The target was hydrogenase isoenzymes formation protein HypC from Eubacteriales.

Target sequence: MCLAVPAKIKSIDGNMAYADMFGIEKIVDIELIQNPHRDDYILVHAGFAIEKINMEYYDYLQQIFEQETYEEADTDEK

Starting nanobody, numbered sequentially along the chain: QVQLVESGGGLVQAGGTLKLSCAASGSVSISDVAAWYRQAPGKQRELVASINSVGSTQYADSVKGRFTISKDNAENTLYLRMNSLKPEDTAVYYCKAFNFYVDPVDRYWGQGTQVTVSS

The two are predicted to dock like this:
Amino acid sequence: MCLAVPAKIKSIDGNMAYADMFGIEKIVDIELIQNPHRDDYILVHAGFAIEKINMEYYDYLQQIFEQETYEEADTDEK
Amino acid sequence: QVQLVESGGGLVQAGGTLKLSCAASGSVSISDVAAWYRQAPGKQRELVASINSVGSTQYADSVKGRFTISKDNAENTLYLRMNSLKPEDTAVYYCKAFNFYVDPVDRYWGQGTQVTVSS
């Protein structure tokens, strides 16, 4: 699966960053991101940040991912 | 063996235009993510521009509005059109291709092409 996952940069060390991905901190390569900063929102694919996104799009993607997870869990419980 | 070959560099006066090409061969593809980097004497290599699989582009602030990255998937070739060149753009320019469909991610560099901008 080649889906990009939304994440928030927590800290930066060179071309690497720690990013929050649904409450889990992951190391991502940010060499493809221009002017990366803490609290930037990014899309992550295969361990690389591939795009910087704005907060509105990040929130939208977070809701979609969380909504699909909750709907699947509710269905299985029923 | 060199699987990415940059060309189109040269000497140009300030204000001039150059178009760089990066031809990929063999199993290397530029259809996923591909990028141009540059390295000036005594400086670290820096990202200049990138283009992803759907054609979305990013640029360094120093080249925004002057440089255009593009690609031709059918020709397996990455381009960088550089307008309004400045002496500060003098560097060796490298292309890099990423293949995110393999594990570990394949990453390939070219040998570079020299761009020199005289004042």

The structures and binding outcomes described here were all predicted by computation, and none was measured.

## Design 1: K96H

Substituting K96H in the binder's CDR3 reduced predicted target engagement relative to the starting sequence, which remained the parent. Histidine is shorter than lysine and mostly uncharged at neutral pH. Neither version could be placed reliably on the target, so no contacts were available to explain the drop.

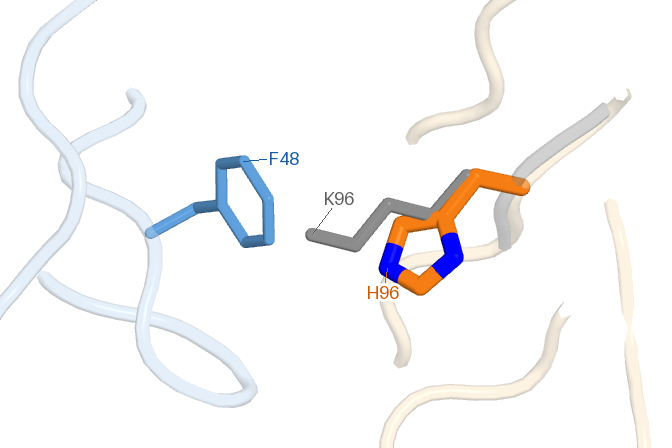
K96H near target F48, with the old binder laid onto the new pose; close-ups show old side chains in gray, new ones in orange and target residues in blue. Here and below, any dashes link polar atoms that lie close in one sampled model; the description keeps to bonds found in a majority of the models.

## Design 2: F98L and Y101R

With F98L and Y101R in place, the binder was predicted to underperform the parent, and the pair was dropped. CDR3 lost two aromatic rings and gained a positive charge. The binding pose remained uncertain, and the loss could not be assigned to either substitution.

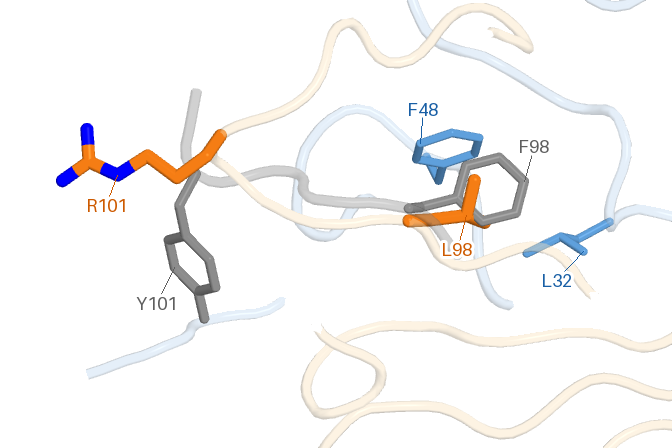
F98L and Y101R with target L32 and F48, the old binder laid onto the new pose.

## Design 3: Q58S and P104G

Introducing Q58S and P104G raised predicted affinity, and this design became the parent. The binder now had a defined pose, with S58 in CDR2 grazing target Q34 and G104 in CDR3 grazing target A46. Serine may have relieved crowding, or glycine may have freed a loop that proline had constrained, but their contributions were not separated.

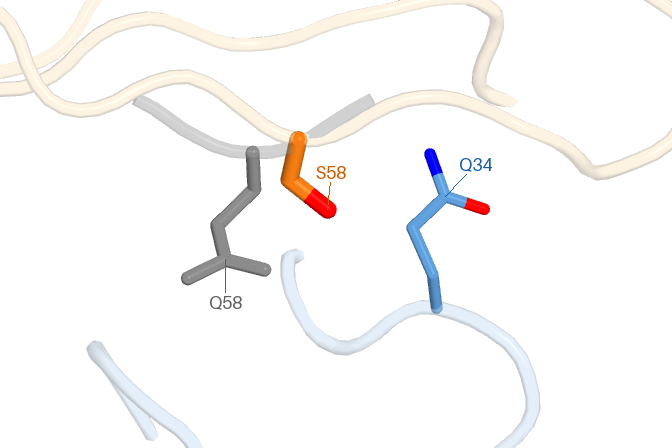
Q58S beside target Q34.

## Design 4: V102R

V102R left predicted engagement comparable to the parent's and was not kept. Valine and arginine at this CDR3 position both made only marginal contact with target H45. Tolerance of so different a side chain suggested that it contributed little to the interface.

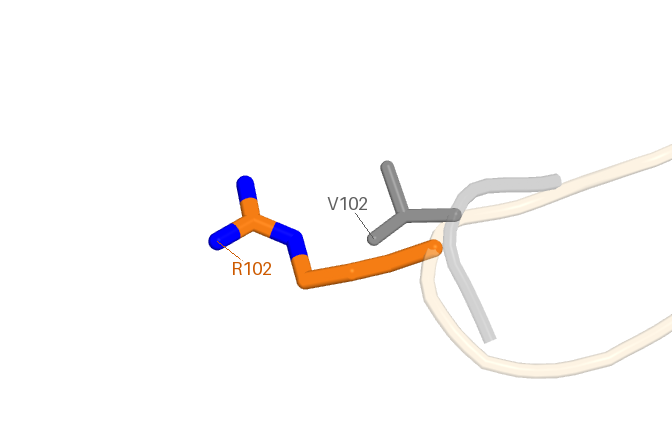
V102R, with no target residue near enough to be drawn.

## Design 5: R107K

Carrying R107K in CDR3, the binder appeared to match the parent in the predictions, so arginine stayed. Both side chains rested against target F48, probably through their long hydrocarbon stems. A backbone hydrogen bond appeared between binder L47 and target Q34 but brought no clear benefit.

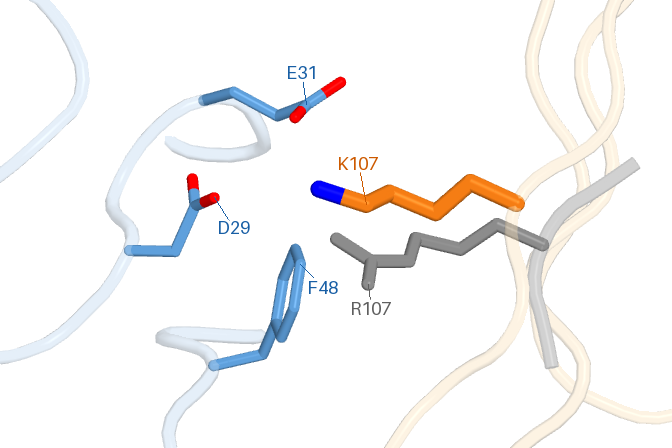
R107K with target D29, E31 and F48.

## Design 6: F98T

Introducing F98T sharply lowered predicted affinity, and it was discarded. In the parent, this CDR3 phenylalanine lay against target E31, L32 and F48; with threonine, the binder no longer had a dependable pose. A short, polar side chain probably could not cover the hydrophobic surface of L32 and F48 as the ring had.

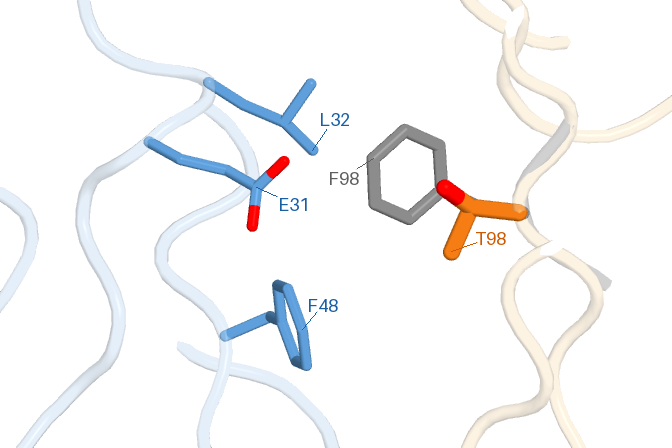
F98T with target E31, L32 and F48, the variant laid onto the parent's pose.

## Design 7: S58I

Predicted engagement with S58I was far below the parent's, and serine was retained. S58 had only brushed target Q34, yet isoleucine left the binder's placement uncertain. A bulkier, branched, nonpolar side chain may have fitted poorly beside this polar target loop.

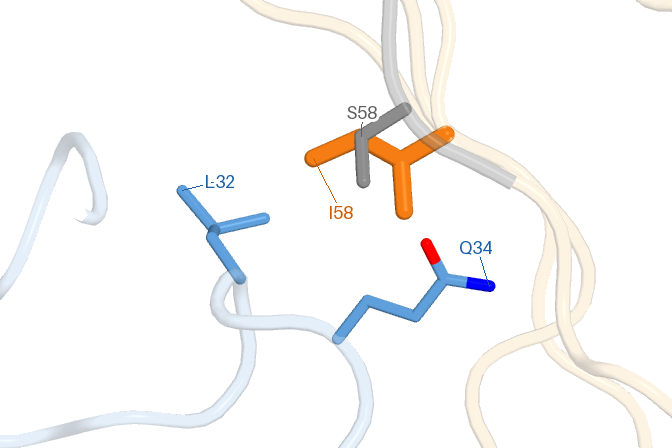
S58I with target L32 and Q34.

## Design 8: F98T and R107Y

With F98T and R107Y together, the binder was predicted to fall well short of the parent, which was kept. Both original residues had contacted target F48, and without them no reliable pose emerged. F98T alone had done similar damage, so this showed only that tyrosine at 107 did not rescue it.

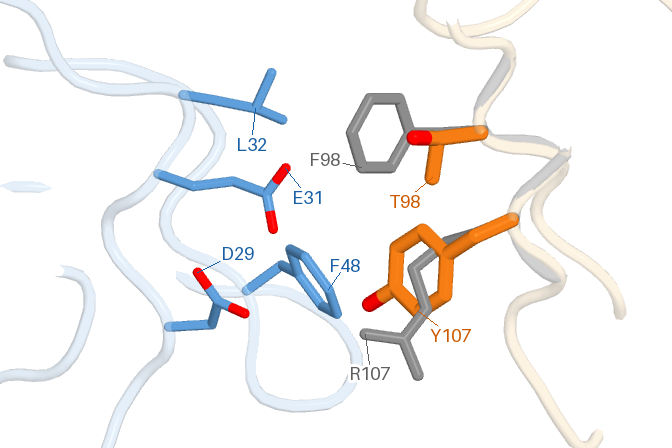
F98T and R107Y with target D29, E31, L32 and F48, the variant laid onto the parent's pose.

## Design 9: F98Q and D103M

Introducing F98Q and D103M cut predicted affinity steeply, and neither was carried forward. The pose again became uncertain. Binder D103 had made no consistent target contact, whereas F98 had covered target E31, L32 and F48. Trading that ring for a polar amide was the likelier cause, although an effect of methionine on the loop could not be excluded.

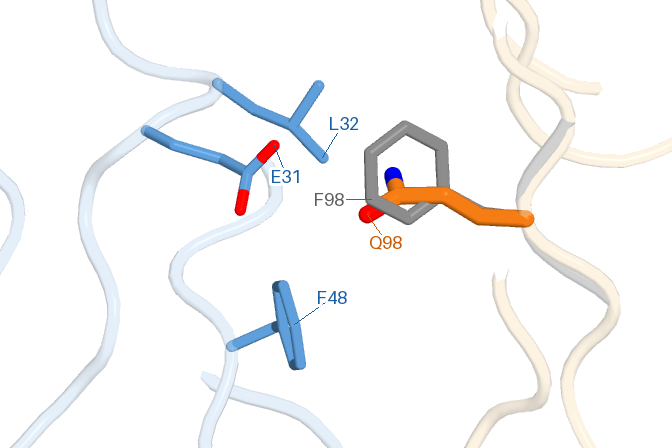
F98Q with target E31, L32 and F48, the variant laid onto the parent's pose.

## Design 10: V33I

V33I in CDR1 improved predicted engagement and gave the new parent. Valine had sat against target L32; isoleucine kept that contact and also reached target I50. Its extra carbon probably let it span hydrophobic side chains from a target loop and a strand, while preserving valine's branched shape.

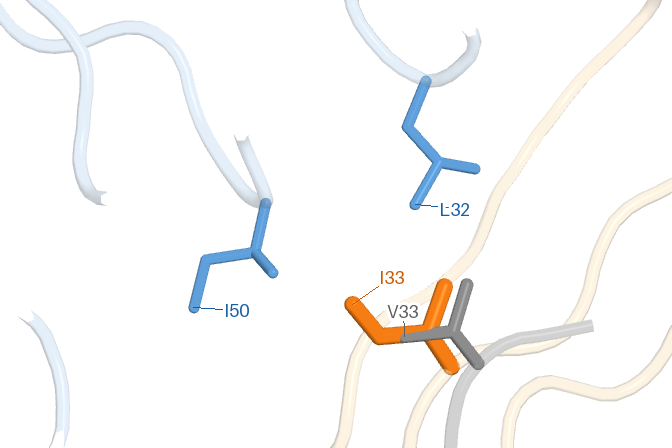
V33I with target L32 and I50.

## Design 11: S50T

With S50T in CDR2, the binder was expected to bind about as well as the parent, and serine stayed. Threonine, like serine, sat at the very edge of contact with target L32, so its added methyl group apparently found little to do. Binder F100 picked up contact with target A46 without a clear gain.

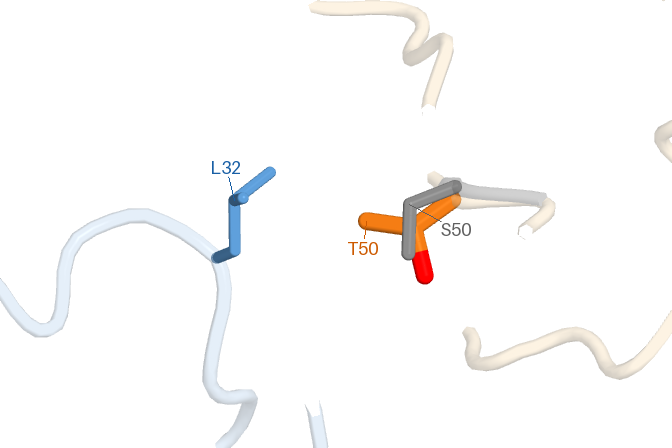
S50T beside target L32.

## Design 12: S50R

Introducing S50R lowered predicted affinity, and it was not adopted. Where serine had skimmed target L32, arginine formed a salt bridge with target E51. Binder N52 also hydrogen-bonded to E51, and binder F100 and V105 gained packing against target A46. These added contacts did not explain the decline. One possibility was that fitting a large, charged group near hydrophobic L32 cost more than the salt bridge returned.

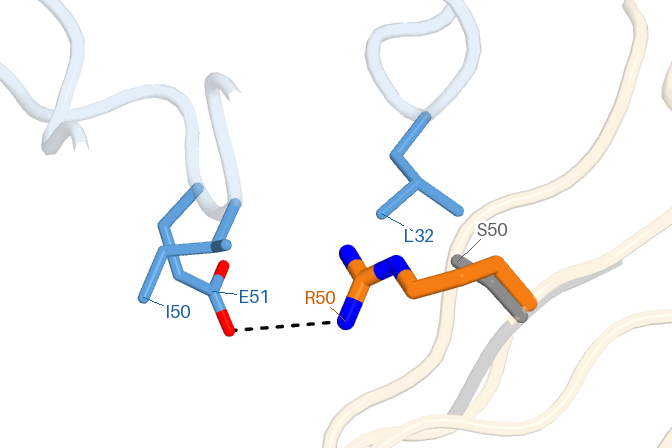
S50R with target L32, I50 and E51.

## Design 13: S58H

S58H greatly reduced predicted engagement, leaving the parent unchanged. Histidine made the same glancing contact with target Q34 as serine, but the binder's framework residue L47 lost its packing against Q34. The ring may have disturbed the fit around that residue. Since both nonpolar isoleucine and polar histidine fared badly here, size seemed the common problem.

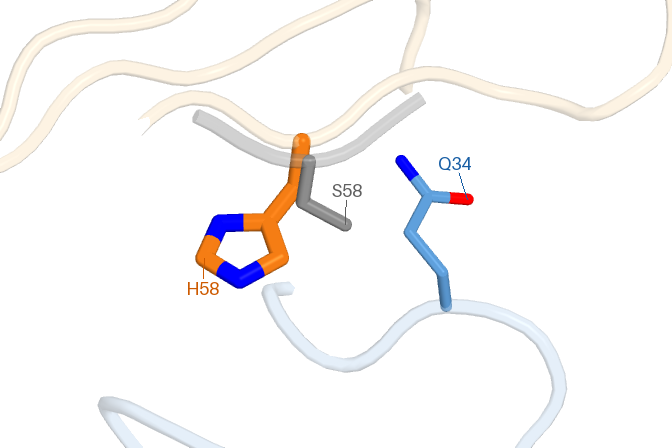
S58H beside target Q34.

## Design 14: R107W

With R107W in place, the binder was predicted to outbind the parent and replaced it. Tryptophan lay against target F48 as arginine had, but its broad, rigid ring probably suited that aromatic partner better than the flexible chains of arginine or lysine. Elsewhere in CDR3, F100 and V105 gained contact with target A46, while F98 lost contact with target E31. The A46 contacts had also appeared with S50R, so they were unlikely to account for the gain alone.

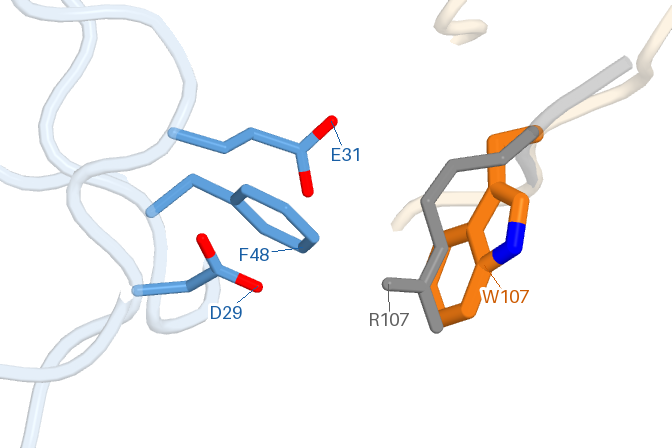
R107W with target D29, E31 and F48.

## Design 15: V105F

Introducing V105F in CDR3 lowered predicted affinity by a wide margin, so valine was kept. Phenylalanine contacted target A46 and F48 just as valine had, but binder F100 lost A46 and binder W107 lost F48. The larger ring apparently displaced its neighbours from a surface they had shared. A new backbone hydrogen bond between binder G104 and target H45 did not compensate.

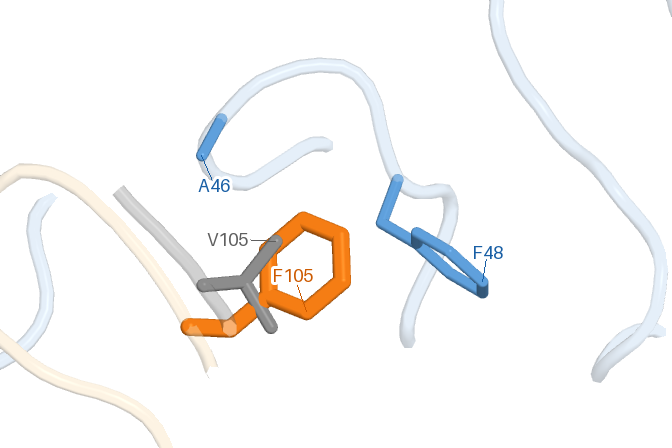
V105F with target A46 and F48.

## Design 16: S58H

On the parent carrying W107, S58H left predicted engagement much reduced and was again set aside. Histidine, like serine, only grazed target Q34, and binder L47 once more lost its packing there. The stronger parent apparently could not offset the extra bulk at 58.

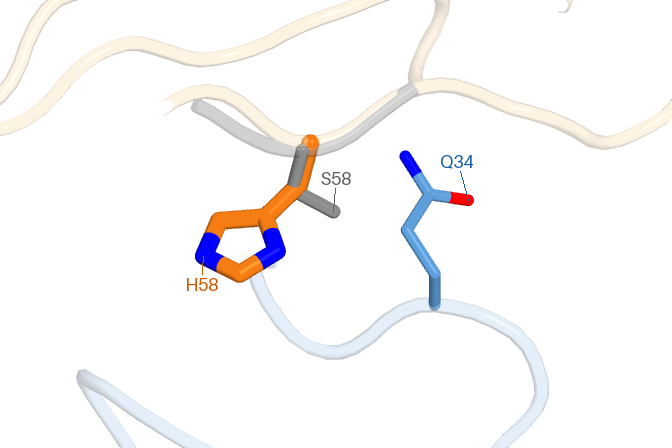
S58H and target Q34.

## Design 17: F100L and Y101I

With F100L and Y101I in CDR3, the modelled binder roughly matched the parent, which was retained. F100 had covered target H45, A46, F48 and I50, whereas leucine contacted H45 and M1. Isoleucine preserved the backbone hydrogen bond from position 101 to H45, a type of bond that need not depend on the side chain.

Binder V105 lost target A46, but binder F98 regained target E31 and binder G104 formed a backbone hydrogen bond with H45. The gains and losses may have cancelled out.

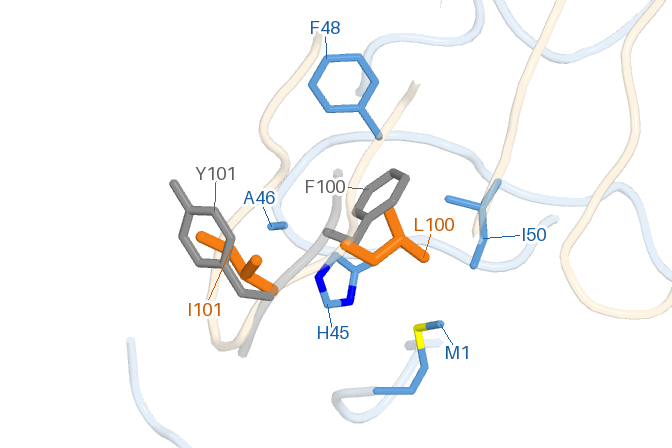
F100L and Y101I with target M1, H45, A46, F48 and I50.

## Design 18: Y59F

Introducing Y59F in CDR2 left predicted affinity about the same, and it was not taken up. Both rings lay at the fringe of target Q34, suggesting that the tyrosine hydroxyl added little.

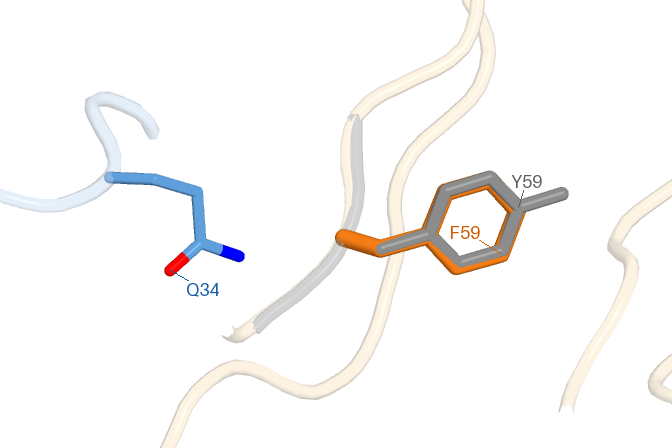
Y59F beside target Q34.

## The final design and what the target favored

Design 14 was the best overall, carrying V33I, Q58S, P104G and R107W. It was predicted to bind far better than the starting nanobody, although its modelled interface was only moderately certain.

Final sequence: QVQLVESGGGLVQAGGTLKLSCAASGSVSISDIAAWYRQAPGKQRELVASINSVGSTSYADSVKGRFTISKDNAENTLYLRMNSLKPEDTAVYYCKAFNFYVDGVDWYWGQGTQVTVSS

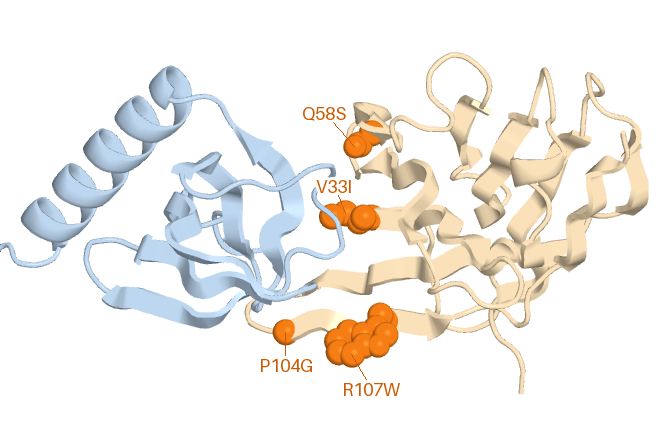
The final complex, with the target in pale blue, the binder in pale orange and the side chains that differ from the start as orange spheres.

The predictions favored hydrophobic coverage of target L32, A46, F48 and I50. On the binder, this meant an aromatic ring at 98 against L32 and F48, isoleucine at 33 spanning L32 and I50, tryptophan at 107 against F48, and a compact valine at 105 against A46 and F48. Binder F100 also covered much of this patch, though leucine was tolerated when paired with Y101I.

Polar contacts completed the modelled interface. Binder K96 formed a salt bridge with target E31, consistent with keeping lysine over histidine, and binder Y101 and V102 made backbone hydrogen bonds with target H45. In the binder's framework, Y37 hydrogen-bonded to target E31, D61 hydrogen-bonded to target N35, and L47 packed against target L32 and Q34; these three positions were never varied.

The predictions also favored a small residue at binder position 58, beside target Q34, with serine having arrived together with glycine at 104. They disfavored polar replacements for F98, added bulk at 58 or 105, and arginine at 50, even though it formed a salt bridge.